# A helical minibinder against ribosomal protein mL49

The binder covers a patch of large ribosomal subunit protein mL49 where strands expose a tyrosine and an isoleucine. Around them lie a polar loop, a pair of arginines and a helix bearing a lysine. All structures and binding effects described here are predicted by computation, and none has been measured at the bench.

Target sequence: MLRSIISSGLIKRSFSSAKEPAYVVARTSNQSLPVYSEIKNGGTQQLTIIRRIQGDAEALKTEMAALFPDAPKNHIKVNPTNNHIIIKGLYVNELKQWLANKGF

Starting binder sequence: SQMMQNMMDMFDMMEDDMVELGPMYMKMYKQGASDKKLMRYVRREMRKMGKKYAYQYYLIVHNQ

The 64-residue binder presents a row of acidic side chains along its first helix, while its second helix lies against the target strand carrying Ile39. Each mutant is built on, and compared with, the best design so far, which we can call the working design.

## The acidic face of the first helix

The first mutant combines D9P and D17N. Binder Asp9 forms a salt bridge with target Lys96, and binder Asp17 does the same with target Arg51. The pair is predicted to weaken binding, and the binder can no longer be placed reliably. Both swaps remove a charge and proline may also disturb the helix, so either could be responsible.

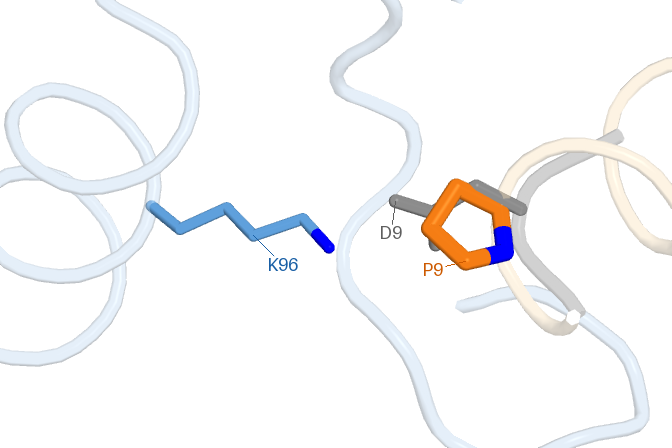
D9P is shown near target Lys96, with the old side chain in gray, the new one in orange and the target in blue. The close-ups each come from a single predicted structure, whose polar contacts are dashed; the text follows the consensus of the predictions, so the two can differ.

Next come D16I and E20K. Binder Asp16 hydrogen-bonds to target Tyr36, rests against Arg51 and pairs with Arg52, while binder Glu20 pairs with Arg51 and hydrogen-bonds to target His84. This mutant is expected to be a weaker binder. Its position is uncertain, but a hydrophobic group and a positive charge are plausibly poor partners for the arginines.

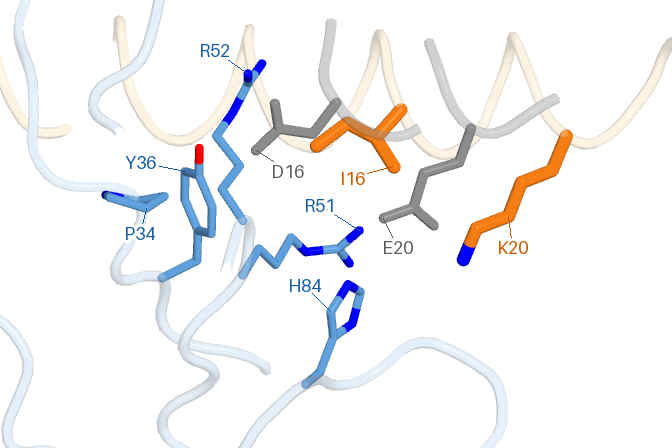
D16I and E20K are shown with target Tyr36, Arg51, Arg52 and His84.

M8F, D9G, E15D and L59F span both helices. Binder Met8 grazes target Asn30, Asp9 pairs with target Lys96, Glu15 hydrogen-bonds to target Ser29, and Leu59 leans on target Ile39. The combination is predicted to bind worse, with no dependable model of the complex. Glycine, uncharged and poor at forming helices, is one suspect among the four.

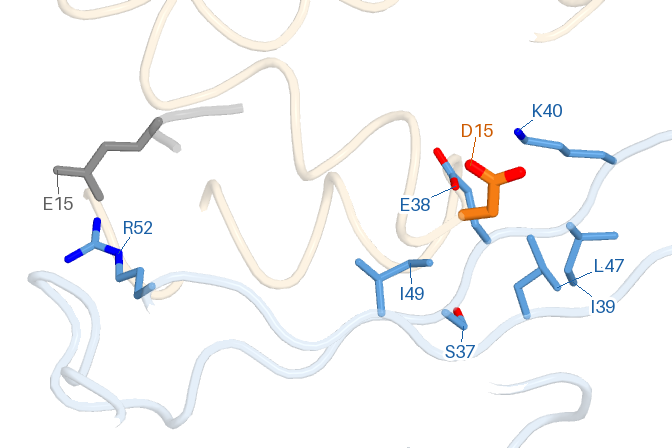
E15D is shown with the mutant laid onto the working design's pose, along with target residues including Ser37, Glu38, Ile39 and Arg52.

## The target strand and the neighbouring arginines

L59F alone replaces the binder leucine lying against target Ile39. The swap is predicted to strengthen binding and enters the working design. Phe59 keeps Ile39 and also reaches target Leu90, so the larger ring probably covers this hydrophobic patch better. Nearby, binder Gln56 gains a hydrogen bond to the backbone of target Ser37, and binder Lys52 trades its salt bridge with target Glu38 for simple packing. The previous mutant's loss therefore probably involves its other swaps.

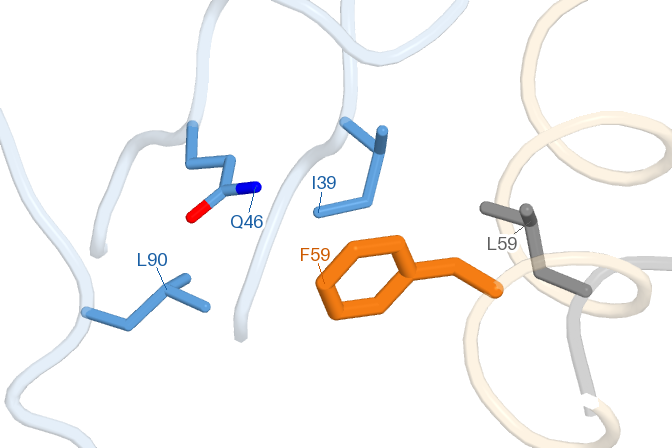
L59F is shown with target Ile39, Gln46 and Leu90.

D16W and Q56V replace the binder aspartate engaging target Tyr36, Arg51 and Arg52, and the glutamine bonded to target Ser37. Binding is predicted to weaken greatly, and no clear arrangement emerges. Tryptophan is bulky and uncharged, and the valine side chain cannot hydrogen-bond, so both helices may lose their polar anchoring.

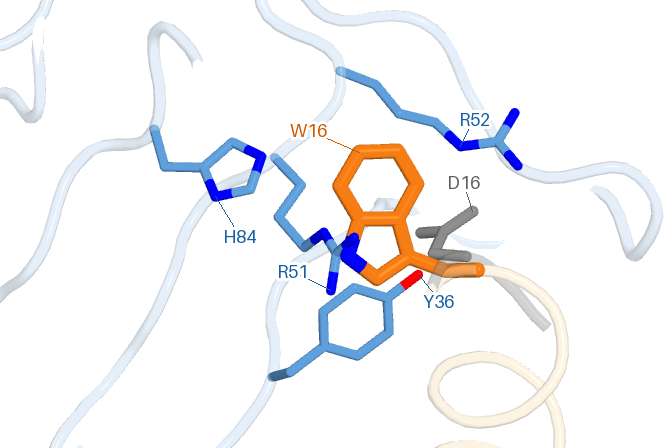
D16W is overlaid on the working design's pose, beside target Tyr36, Arg51, Arg52 and His84.

With M13Q and Q56K, the binder changes a methionine resting on target Tyr36 and, again, the glutamine at target Ser37. Predicted binding is essentially unchanged, so neither swap is kept. Gln13 stays on Tyr36 and adds a hydrogen bond to target Glu38, while Lys56 holds only the backbone of Ser37. Binder Lys52 regains its salt bridge, and binder Tyr55 settles against target Ile39. Gains and losses may cancel.

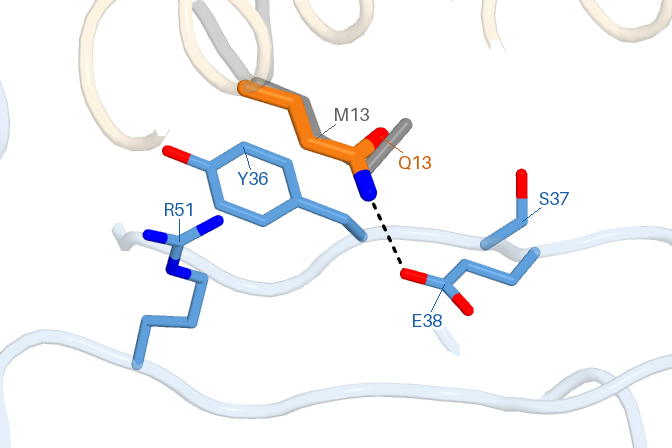
M13Q is shown among target Tyr36, Ser37, Glu38 and Arg51.

M13Q returns alongside V19T, E20D and M24Q. Binder Met13 touches target Tyr36 and Glu20 engages target Arg51 and His84, whereas Val19 and Met24 have no lasting contacts. This mutant is predicted to bind more tightly and becomes the working design. Gln13 remains on Tyr36, and Asp20 keeps Arg51 but lets go of His84. Binder Asp16 adds a salt bridge to Arg51, and binder Tyr55 gains contact with Ile39. A better fit of acids around Arg51 could explain the gain, though no single swap can be credited.

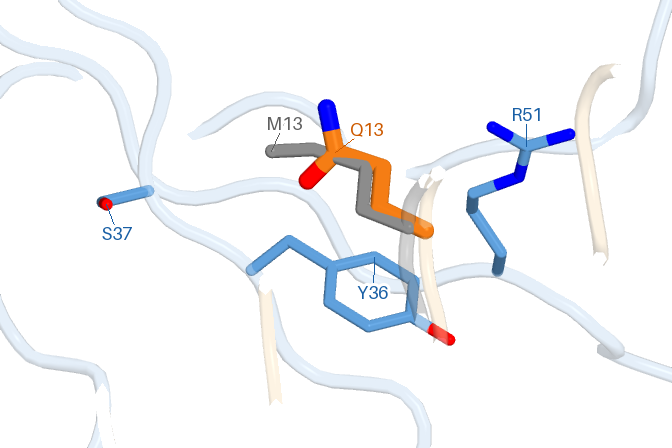
M13Q is shown with target Tyr36, Ser37 and Arg51.

## The target helix and the hydrophobic patch

Q5H and D9E both concern target Lys96, which binder Gln5 brushes and binder Asp9 holds in a salt bridge. The result is expected to be a much weaker binder. Glu9 keeps the bridge, and His5 has no persistent partner. Hydrogen bonds disappear between binder Gln2 and target Asn93, and between binder Asp12 and target Thr28. Perhaps the longer acid shifts the helix, although the histidine may also contribute.

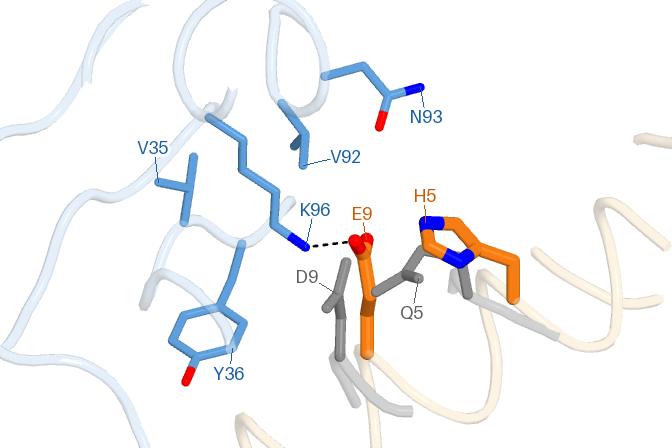
D9E and Q5H are shown with target Tyr36, Val92, Asn93 and Lys96.

F59W enlarges the binder ring on target Ile39, while Q64E changes the binder's terminal residue, which has no regular contact. The mutant is predicted to bind about as well as the working design, which stays in place. Trp59 touches target Ile39 and Gly43, but the extra bulk brings no evident benefit.

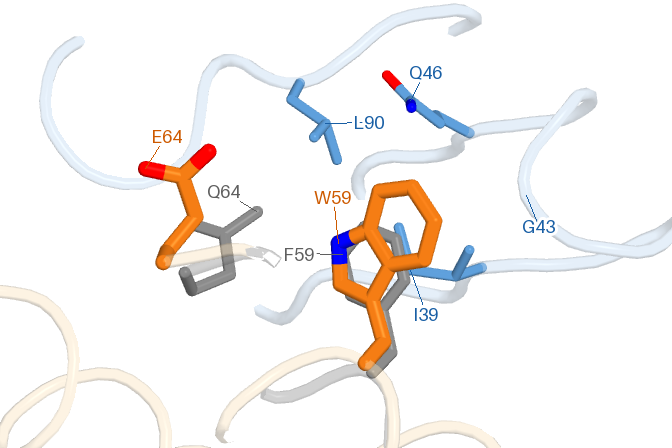
F59W and Q64E are shown with target Ile39, Gly43, Gln46 and Leu90.

## Around target Tyr36 and Ile39

Q13N shortens the binder side chain on target Tyr36. It comes with Y55A, which removes a binder ring that lies against target Ile39 and Gly42 and hydrogen-bonds to the backbone of Gly43. Together they are predicted to strengthen binding, and both are carried forward. Asn13 keeps Tyr36 and hydrogen-bonds to target Arg51, binder Asp9 now touches Tyr36, and Ala55 only skims Ile39. The shorter amide may seat the first helix better, but its effect cannot be separated from that of the alanine.

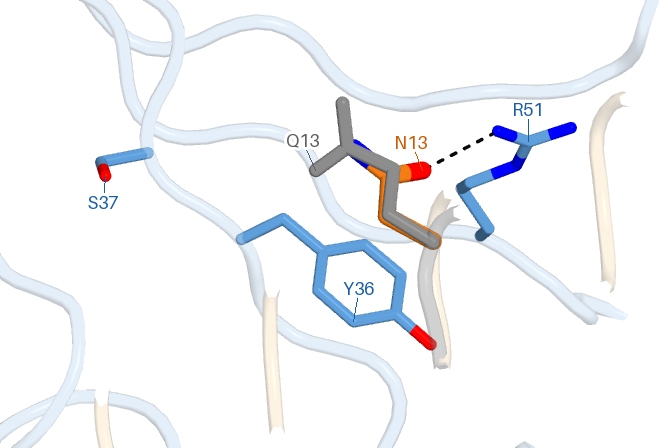
Q13N is shown beside target Tyr36, Ser37 and Arg51.

Another mutant carries Q2N, Q5Y, D12N and N13M. Binder Gln2 bonds to target Asn93, and Gln5 grazes target Ser32 and Lys96. Binder Asp12 bonds to target Thr28 and Asn30 and touches Tyr36, while binder Asn13 spans Tyr36 and Arg51. These swaps are predicted to weaken binding sharply. Asn2 and Tyr5 make no stable contacts, Asn12 loses the Thr28 hydrogen bond, Met13 loses the one to Arg51, and binder Asp9 leaves Tyr36 as Asp16 comes against it. The thinner hydrogen-bond network is a likely cause.

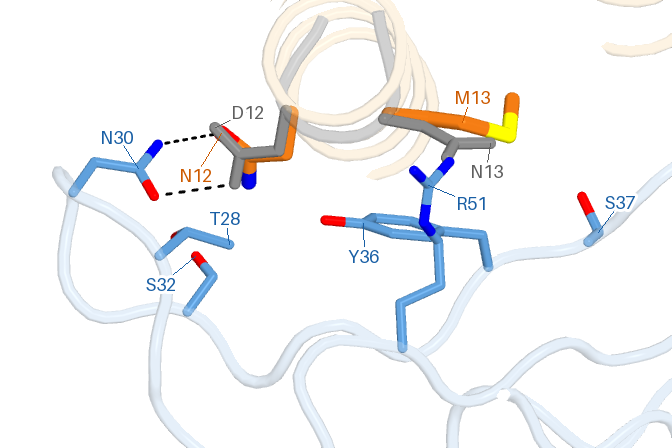
D12N and N13M are shown with target Thr28, Asn30, Tyr36 and Arg51.

Q56K now appears alone, replacing the binder glutamine that hydrogen-bonds to target Ser37. This mutant is predicted to bind more weakly. Lys56 bonds to the serine's backbone, but a positive charge may suit this rather basic surface less well than an amide. M13Q may have masked that cost earlier, although the surrounding sequence differs.

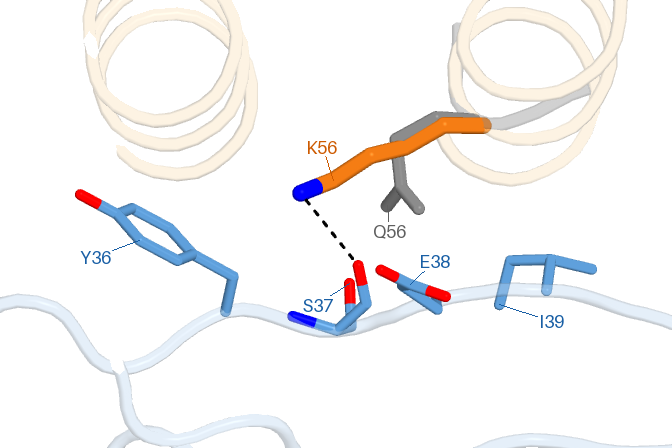
Q56K is shown along target Tyr36, Ser37, Glu38 and Ile39.

N13A and F59Y alter the binder asparagine at target Tyr36 and Arg51, and the phenylalanine that now lies against target Ile39, Gln46 and Leu90. A far weaker binder is expected. Ala13 touches Tyr36 without bonding to Arg51, Tyr59 retains only Ile39, and binder Asp9 loses Tyr36. The missing amide, a hydroxyl in a hydrophobic patch, or both could account for this.

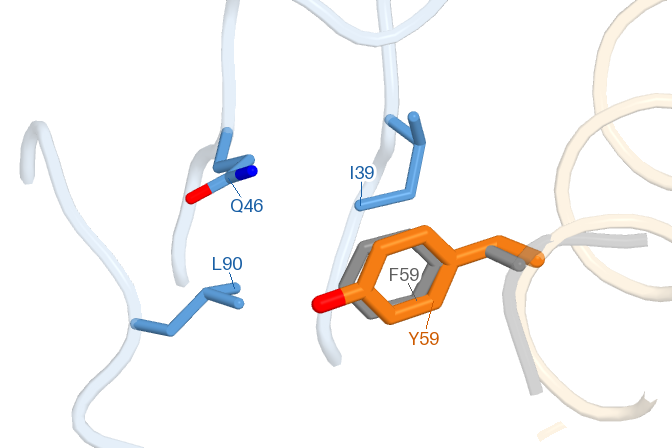
F59Y is shown with target Ile39, Gln46 and Leu90.

## The salt bridges and the polar loop

Q2S, D16T, D17E and F59L arrive together. Binder Gln2 bonds to target Asn93, Asp16 engages target Tyr36 and both arginines, Asp17 pairs with target Arg51, and Phe59 covers the patch around target Ile39. The mutant is predicted to bind much worse and has no well-defined position. Losing the Asp16 charge and undoing the earlier gain at position 59 are both plausible causes.

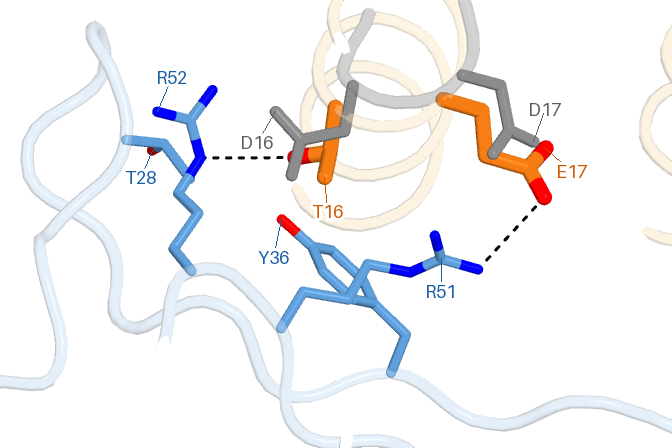
D16T and D17E are shown with target Thr28, Tyr36, Arg51 and Arg52.

The single swap D9Y replaces the binder aspartate that touches target Tyr36 and pairs with Lys96. It is predicted to weaken binding greatly, leaving the complex too uncertain to inspect. Position 9 is isolated here, and it seems to need a small acid.

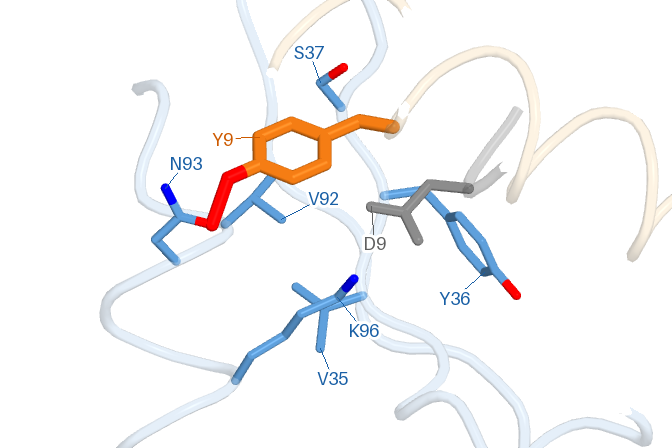
D9Y is shown among target Val35, Tyr36, Val92, Asn93 and Lys96.

D9V changes that same residue, while D16E lengthens the binder acid at target Tyr36, Arg51 and Arg52. This pair is predicted to bind far more weakly, with no trustworthy placement. Valine cannot pair with Lys96, which may be explanation enough, so the effect of glutamate at 16 remains open.

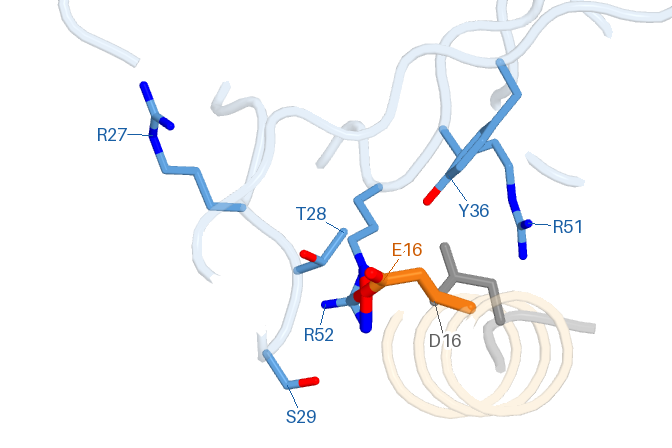
D16E is shown with target Arg27, Thr28, Ser29, Tyr36, Arg51 and Arg52.

N6D and G50K change binder Asn6 and Gly50, neither of which consistently touches the target. The mutant is expected to be a stronger binder and becomes the working design. The new residues have no lasting partners either, so contacts do not explain the gain. Replacing glycine might steady the second helix, or the added acid might attract the basic surface from a distance.

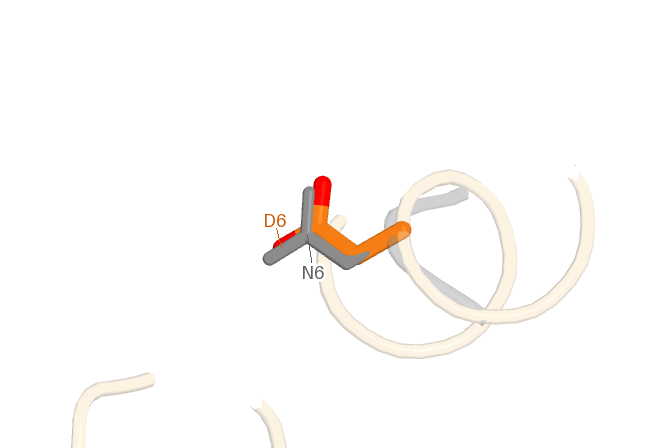
N6D is shown with no target residue close enough to be drawn.

Q2N and D12P replace the binder glutamine bonded to target Asn93 and the aspartate nestled against target Thr28, Asn30 and Tyr36. Binding is predicted to be much worse, and the binder finds no reliable position. Proline probably both removes the hydrogen bonds to the loop and distorts the helix, though Q2N may share the responsibility.

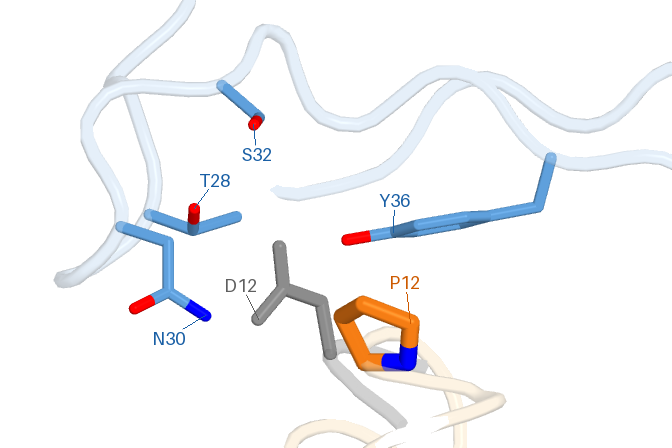
D12P is overlaid on the working design's pose, beside target Thr28, Asn30, Ser32 and Tyr36.

## The interface as a whole

The best design overall carries N6D, M13N, V19T, E20D, M24Q, G50K, Y55A and L59F, and it is predicted to bind far more tightly than the starting design.

Final binder sequence: SQMMQDMMDMFDNMEDDMTDLGPQYMKMYKQGASDKKLMRYVRREMRKMKKKYAAQYYFIVHNQ

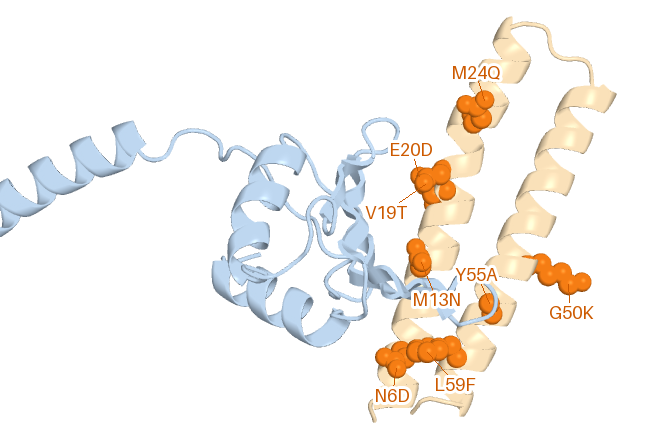
The final complex is shown with the target in pale blue, the binder in pale orange and the side chains that differ from the start as orange spheres.

The predictions favor an intact first helix that surrounds target Tyr36 with short acidic and polar side chains. Binder Asp9 pairs with target Lys96, Asp12 holds the target loop at Thr28 and Asn30, and Asp16, Asp17 and Asp20 meet the target arginines. The evidence is most direct for Asp9, since the other acids change only in combination. Neutral amides complete the network, with binder Gln2 at target Asn93, Asn13 at target Tyr36 and Arg51, and Gln56 at target Ser37.

Over target Ile39 and Leu90, the predictions favor phenylalanine at binder position 59. Tryptophan appears tolerated there, and the ring at position 55 seems dispensable. They argue against lysine at 56, leucine and possibly tyrosine at 59, proline or glycine along the first helix's contact face, and swaps that strip that face of its negative charge.